The target is an EthD domain-containing protein, and the site lies near the C-terminal end of the sequence shown, where helical segments, loops and a strand form a largely hydrophobic surface. The binder was an 81-residue minibinder that faced this surface with its first two helices.

Target sequence: MTESQPKREALLALTNPVEGKDAEFKEWYWGTHIPEILALPGFVAARRYRAADSAPDGPHRYTTIYEVEGSATEALDRLFTAGLGMSDTLDLTTLVMIPLVAEG

Starting binder: SEEEEIRESFRRQLKIQFRLYVAAIRQMAKKNPKLYEELAEKIKEIHKEEIRELGLEDLEDVLEDFGEELREILKEIKAAQ

Computed backbone of the complex, before any changes:
């Protein structure tokens, strides 16, 4: 089976704002954090998602899928060590990040 | 075995999660060391309860490594202030 584009790996970020800080979280995450991540080697693009109104009970309100050139695991390591600023509007207790490889 | 593979998969995921916590707390604690020391303890307790409920107590070494690393981070932040 032939794909129409080269396969990319991905990094899935599942996030929640701290209660009452939704607007501040989005302003920081969208306006500052995602751009800083996209400046790191290997991060190509970010697609942002919000939990659908039809499924409001999921554990995470906001999801970002980062497109990664090369190894998603190595990109995650670079993110861990980059020293990027963080915001106290991000709920660390529910934060999940998952590196993903192409399966097809 | 299946059981060993599931356990090791969970261990790998737990390590990823705690590396994320360490990276985030290192930056956030610069502004408010007390708050993030308290948050780190809360994170440890949440995952300790999770590990115990799942019968995976041998994974507590990940929590111990997290505690040691956080102690070092907080020492570094205090020394820089």
């Amino acid at each position: 089976m032939t794909e129409s584009q080269p396969k990319r790996e991905a990094l899935l970020a599942l996030t929640n704002p701290v209660e009452g800080k939704d607007a501040e979280f989005k302003e920081w995450y969208w306006g500052t954090h995602i751009p800083e991540i996209l400046a790191l080697p290997g991060f190509v693009a970010a697609r942002r998602y919000r939990a659908a109104d039809s499924a409001p009970d999921g554990p995470h309100r906001y999801t970002t899928i980062y497109e990664v050139e090369g190894s998603a695991t190595e990109a995650l390591d670079r993110l861990f060590t980059a020293g990027l600023g963080m915001s106290d509007t991000l709920d660390l207790t529910t934060l999940v990040m998952i590196p993903l490889v192409a399966e097809g | 075995s299946e059981e060993e593979e599931i356990r090791e998969s969970f261990r790998r995921q737990l390590k990823i999660q705690f590396r994320l916590y360490v990276a985030a707390i290192r930056q956030m604690a610069k502004k408010n060391p007390k708050l993030y020391e308290e948050l780190a303890e809360k994170i440890k307790e949440i995952h300790k309860e999770e590990i115990r409920e799942l019968g995976l107590e041998d994974l507590e070494d990940v929590l111990e490594d997290f505690g040691e690393e956080l102690r070092e981070i907080l020492k570094e932040i205090k020394a820089a202030q």

All structures here were computed, and each change in binding reflects how a model rated the variant's interface, with nothing measured. Substitutions are always in the binder, and each trial was compared with the reference, meaning the best design up to that point.

Trial 1 was Q17M+I46V. In helix 1, Gln17 hydrogen-bonded to the backbone of the target's Leu95, and in helix 2, Ile46 rested on the target's Thr93. The predicted effect was unfavorable for binding, so the starting design remained the reference. The variant could not be placed reliably on the target. Methionine lacks glutamine's amide and valine has less reach than isoleucine, so either may have mattered.

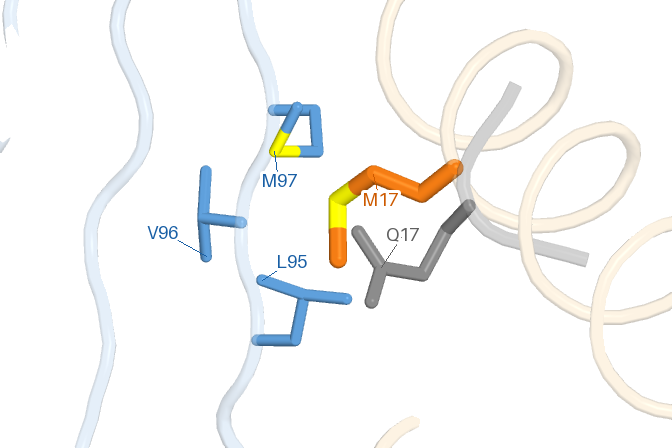
Q17M near the target's Leu95, Val96 and Met97, with the old side chain in gray, the new one in orange and target residues in blue. The close-ups each come from a single predicted structure, whose polar contacts are dashed; the text goes by what most predictions agree on, which may be fewer bonds.

Trial 2, Q17W+L39E, changed the same glutamine along with Leu39, which lay against the target's Leu92 and Thr93 from helix 2. The modelled effect, judged against the reference, was a reduction in binding. No dependable pose emerged. A charged glutamate would be a poor neighbor for a leucine, though its effect cannot be separated from the tryptophan's.

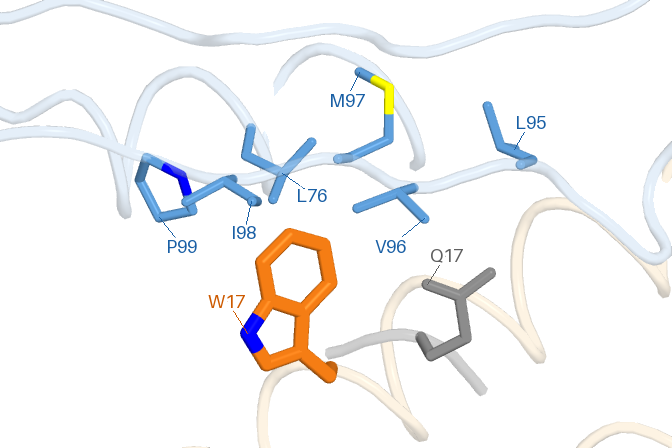
Q17W with the target's Leu76 and residues Leu95 through Pro99.

Trial 3 tested L20H alone. Leu20 sat in helix 1 among the target's Phe80, Leu95 and Met97. Engineered into the reference, the substitution was predicted to loosen binding. The model could not settle on a complex, plausibly because a rigid, polar imidazole suits such greasy surroundings badly.

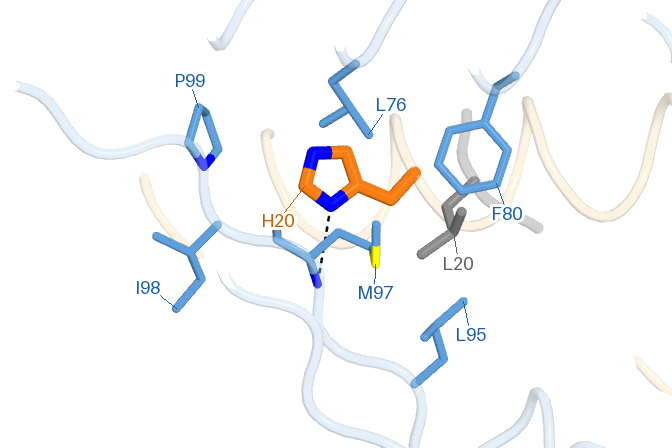
L20H among the target's Leu76, Phe80, Leu95 and Met97.

Trial 4 combined Q17D+A24W+L39Y. Besides Gln17 and Leu39, it altered Ala24, whose methyl group touched the target's Met86 and Leu92 from helix 1. The set came out as affinity-reducing in the prediction. Its placement was uncertain, and the shorter, charged aspartate or either large ring could have been responsible.

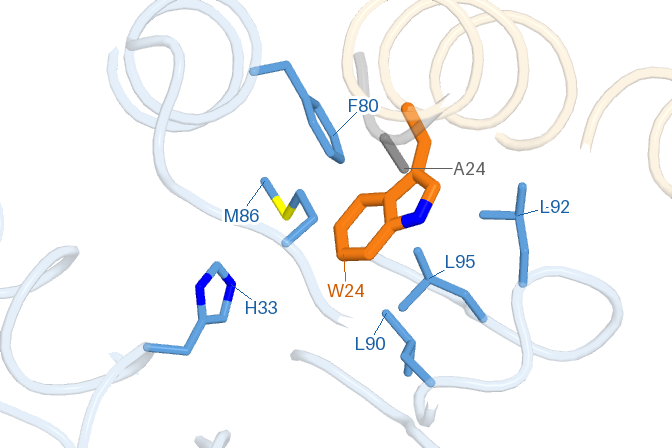
A24W near the target's Phe80, Met86, Leu90, Leu92 and Leu95.

Trial 5 was Q17M+Q27M+I46P. Gln27, in helix 1, lay against the target's Gly83 and Met86, while Gln17 and Ile46 met the target's Leu95 and Thr93. These substitutions likely made a looser binder than the reference. There was no trustworthy pose to inspect. Proline tends to break helices and is a natural suspect, but it was not tested alone.

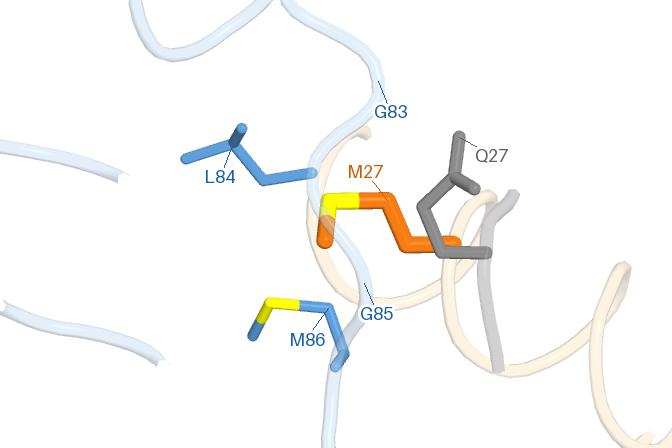
Q27M beside the target's Gly83 through Met86, with the variant laid onto the earlier design's pose.

Trial 6 tried M28I+I43L. Met28 reached from helix 1 to the target's Met86, Asp88 and Leu92, and Ile43 in helix 2 touched the target's Thr93. The computed effect on binding was unfavorable, and the docking was unclear. Both swaps kept the hydrophobic character, which hints that side-chain shape mattered at one or both positions.

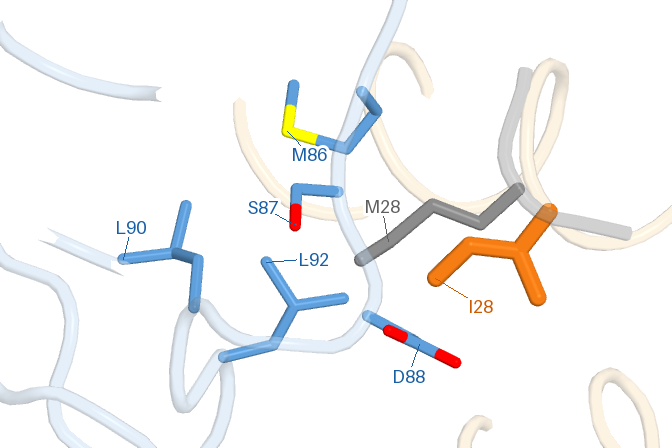
M28I near the target's Met86, Ser87, Asp88 and Leu92.

Trial 7, Q17Y+Y36F, replaced the hydrogen-bonding Gln17 and took the hydroxyl off Tyr36, a helix 2 residue that only grazed the target's Asp88. Against the reference, the predicted effect was a drop in binding. With the binding mode unresolved, there were no contacts to show which substitution was at fault.

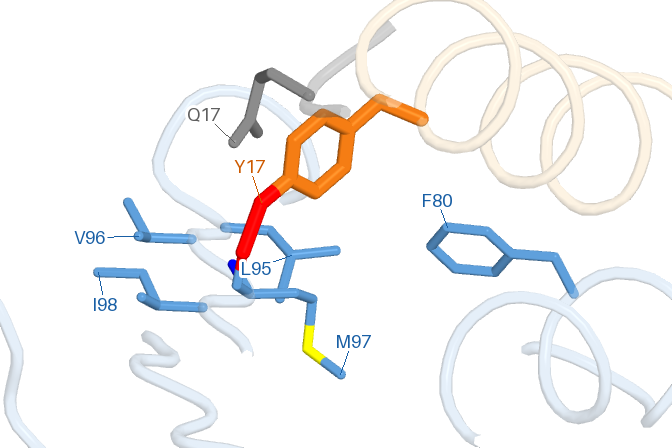
Q17Y near the target's Phe80 and Leu95 through Ile98.

Trial 8 was R19W. From helix 1, Arg19 formed a salt bridge with the target's Asp77 and leaned on its Phe80. In the model, this substitution loosened binding and left no well-defined complex. Tryptophan cannot pair with a carboxylate as arginine does, and its bulk may also have been hard to accommodate.

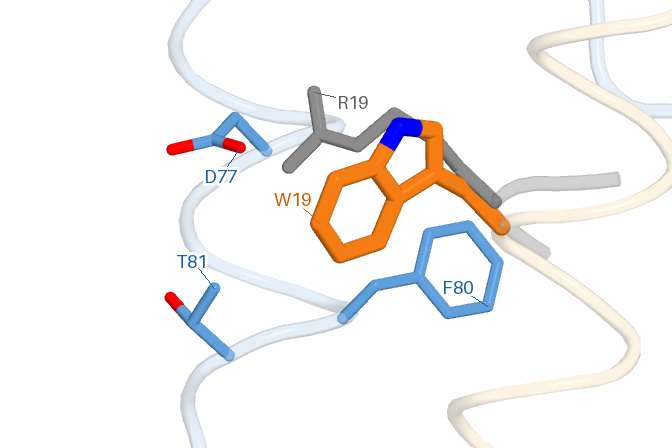
R19W beside the target's Asp77, Phe80 and Thr81.

Trial 9, Q17H+R19M+L20F, changed the helix 1 residues that held the backbone of the target's Leu95, paired with its Asp77 and nestled by its Phe80. The prediction marked the combination as affinity-reducing. No convincing pose was found. Losing the amide, losing the charge and adding a ring at position 20 were all possible causes.

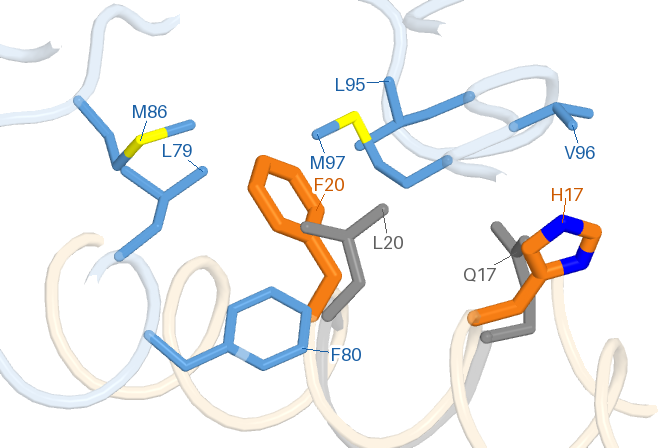
L20F and Q17H with the target's Phe80, Met86, Leu95, Val96 and Met97.

Trial 10 tested Q17L by itself, at the contact with the backbone of the target's Leu95. It likely made the binder looser than the reference, and its position on the target became uncertain. Leucine is close to glutamine in size but has no polar group, suggesting that the amide was useful beside the target's backbone.

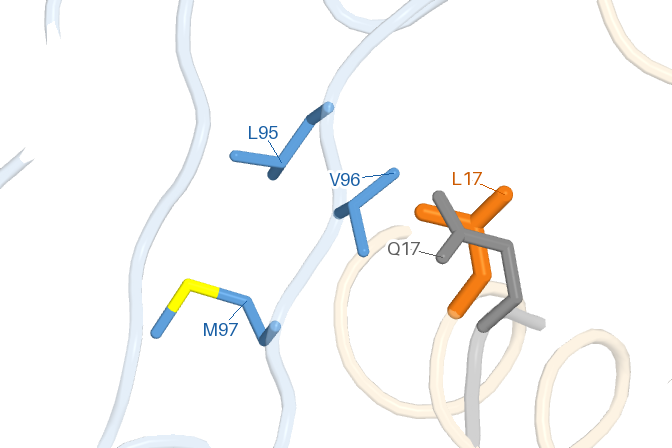
Q17L next to the target's Leu95, Val96 and Met97.

Trial 11 made Q17W alone, at that same backbone contact. The expected effect was unfavorable for binding, again without a reliable pose. Tryptophan can donate a hydrogen bond, but from a large, rigid ring, so glutamine's slim shape may have mattered as well as its polarity.

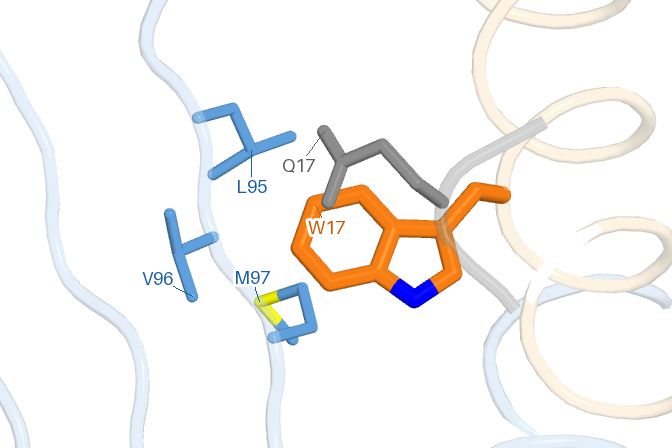
Q17W next to the target's Leu95, Val96 and Met97.

Trial 12 was Q17M+L20Y+M28F. Along with Gln17, it replaced Leu20, by the target's Phe80, and Met28, by the target's Met86 loop. Judged against the reference, the computed effect was weaker binding. The complex was poorly defined. The rings may have crowded the interface, though the change at Gln17 could have sufficed.

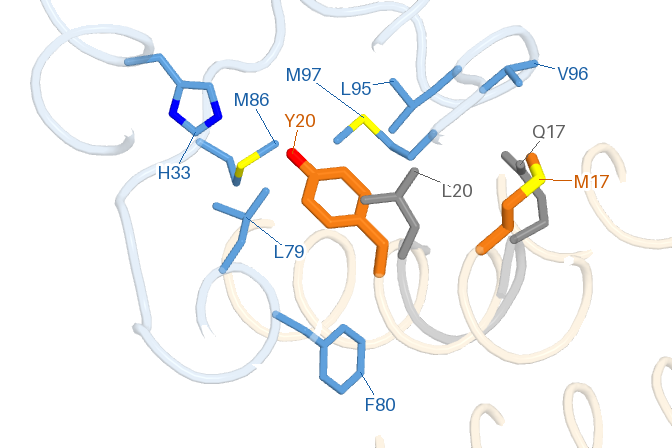
L20Y and Q17M with the target's Phe80, Met86, Leu95, Val96 and Met97.

Trial 13 tested A24I, where alanine touched the target's Met86 and Leu92. Built into the reference, it was predicted to tighten binding greatly, and the variant became the new reference. Ile24 kept the same partners, while the binder's Tyr21 and Ile25 joined it on the target's Leu92 and the binder's Leu39 left that residue. Gln17 gave up its hydrogen bond to the target's Leu95 and packed against Val96, so that particular bond was dispensable. Isoleucine probably filled hydrophobic space that alanine had left empty and reseated the helix.

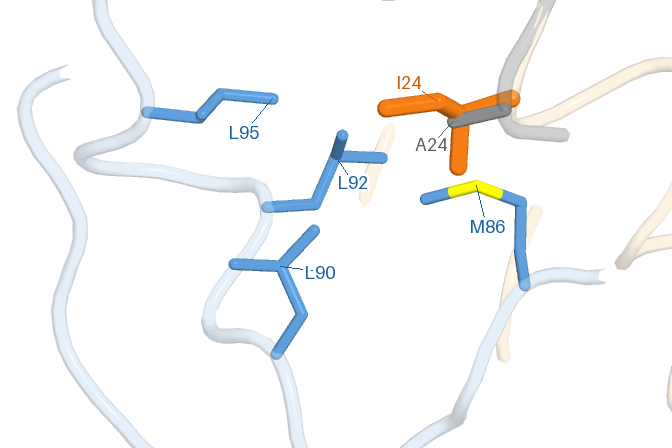
A24I among the target's Met86, Leu90, Leu92 and Leu95.

Trial 14 was L20A, at a leucine that now touched the target's Phe80 and Leu95. The model rated it affinity-enhancing, and it was carried forward. Ala20 touched only the target's Phe80. The binder's Gln27 settled against the target's Gly83 but lost its backbone hydrogen bonds to Leu84 and Met86, and the binder's Tyr21 lost its bond to the target's Leu95 backbone. These contacts do not explain the gain, though leucine may have been a tight fit once Ile24 was present.

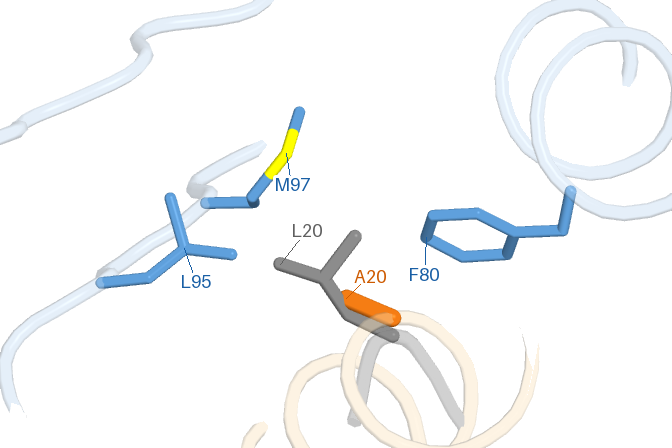
L20A near the target's Phe80, Leu95 and Met97.

Trial 15 combined Q13Y+Y21K+Q27E, all in helix 1. Gln13 hydrogen-bonded to the backbone of the target's Met97, Tyr21 lay on the target's Leu92, and Gln27 touched the target's Gly83 and Met86. Together they likely made a tighter binder, which became the reference. Tyr13 packed against the target's Val96, and Glu27 kept only Gly83. Lys21 lay along the target's Leu92 and Leu95 and hydrogen-bonded to the Leu95 backbone. Lysine's greasy stem and polar tip seem suited to that spot, but no single substitution can be given the credit.

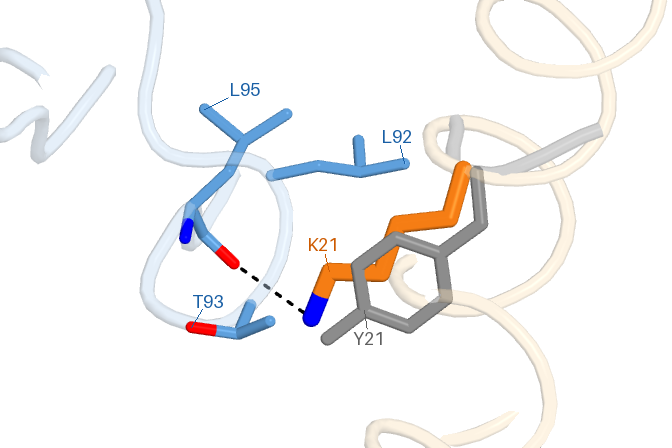
Y21K beside the target's Leu92, Thr93 and Leu95.

Trial 16 was A20I+K21Y. Ala20 touched the target's Phe80, and Lys21 spanned its Leu92 and Leu95. The predicted effect was unfavorable for binding, and the pair was dropped. Ile20 reached the target's Leu76, Phe80 and Met97, while Tyr21 kept Leu92 and the backbone hydrogen bond but no longer packed against Leu95. The binder's Tyr13 gained the target's Ile98, and Glu27 left the target's Gly83. Either the lost Leu95 packing or too much bulk at position 20 might have outweighed the new contacts.

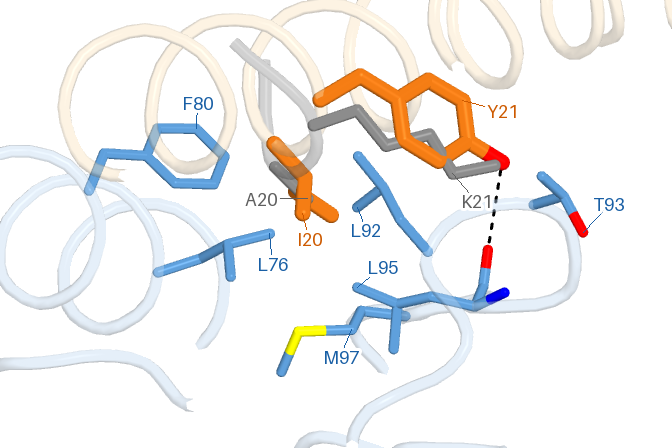
K21Y and A20I with the target's Leu76, Phe80, Leu92, Leu95 and Met97.

Trial 17, K21I+I25E, changed Lys21 and Ile25, which both lay on the target's Leu92, with the lysine also bonding to the Leu95 backbone. The modelled effect against the reference was a large reduction in binding, and neither was kept. No credible pose remained. Isoleucine cannot make the lysine's hydrogen bond, and glutamate would bring a charge to a hydrophobic contact, so both may have contributed.

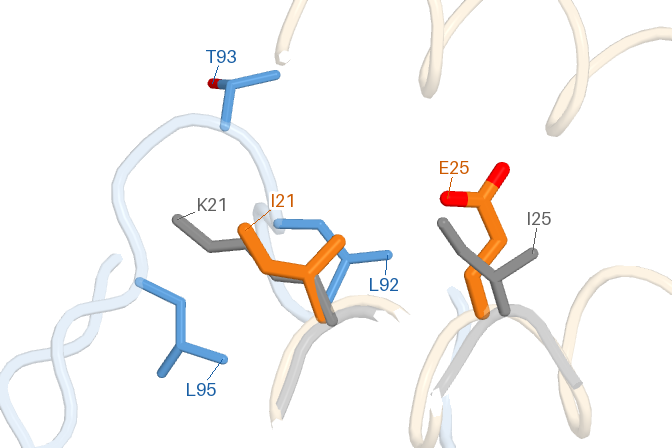
K21I and I25E near the target's Leu92, Thr93 and Leu95.

Trial 18 was A20V+L39I. Ala20 touched the target's Phe80, and Leu39 now only brushed the target's Thr93. Introduced into the reference, the pair was predicted to tighten binding and was carried forward. Val20 reached the target's Leu76, Phe80 and Met97, and Ile39 packed against the target's Leu92. The binder's Tyr13 and Ile24 gained the target's Ile98 and Phe80 respectively, while Arg19 left Phe80 and Glu27 left Gly83. Valine found the same partners as isoleucine had with less bulk, which may have suited the space, but the gain could equally have come from Ile39.

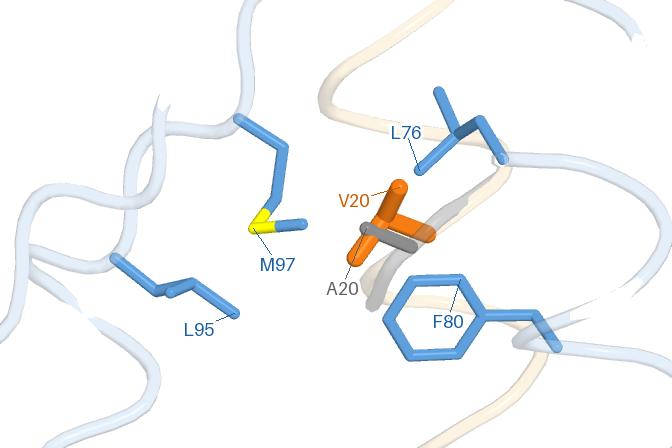
A20V among the target's Leu76, Phe80, Leu95 and Met97.

Trial 19 combined K42R+I43D+I46A in helix 2. Lys42 lay on the target's Thr93, Ile43 covered its Leu92 and Thr93, and Ile46 skimmed Thr93. The prediction was strongly affinity-reducing, so the reference stood. Arg42 and Ala46 made no lasting contact, and Asp43 kept only the target's Thr93. The binder's Tyr36 came off the target's Leu92, and Lys21 left the target's Leu95 to bond with the Thr93 backbone. Stripping hydrophobic cover from Leu92 is a plausible cause, although the substitutions were not tested separately.

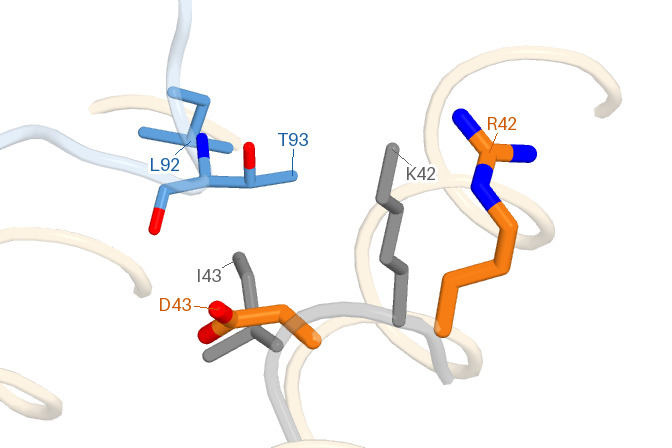
I43D and K42R beside the target's Leu92 and Thr93.

The best design overall came from trial 18 and differed from the start by Q13Y+L20V+Y21K+A24I+Q27E+L39I. It was predicted to bind far better than the starting design, with a confidently modelled interface.

Final binder: SEEEEIRESFRRYLKIQFRVKVAIIREMAKKNPKLYEEIAEKIKEIHKEEIRELGLEDLEDVLEDFGEELREILKEIKAAQ

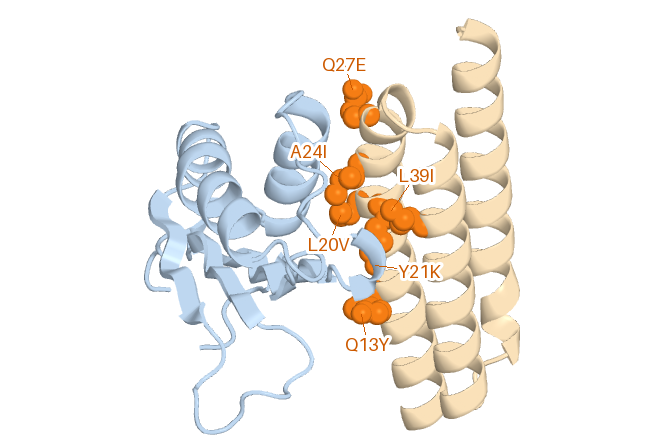
The whole final complex, with the target in pale blue, the binder in pale orange and the side chains that differ from the start as orange spheres.

For this target, the predictions favor compact hydrophobic side chains at the center of helix 1. Isoleucine at binder position 24, against the target's Phe80, Met86 and Leu92, gave the clearest predicted gain. Position 20, facing the target's Phe80, did best with alanine or valine, and Ala23 lay alongside. The target's Leu92 was the hub, surrounded by the binder's Lys21, Ile24, Ile25, Tyr36, Ile39 and Ile43, while the binder's Lys42 covered Thr93 and Met28 lay on the Met86 to Asp88 loop.

Toward the target's strand, the predictions favor side chains that can both pack and hydrogen-bond to backbone, namely Gln17, bonded to the target's Met97 in the final model, and Lys21, bonded to its Leu95. The binder's Tyr13 and Ile16 added nonpolar contact with the target's Val96, Ile98 and Pro99.

The predictions argue against replacing Gln17, putting tryptophan at 19 or putting histidine at 20, though these were tested only in the starting design. They also disfavor large rings at 20 and 24 and acidic residues at 25, 39 and 43 around the target's Leu92, with less certainty because those substitutions always came with others.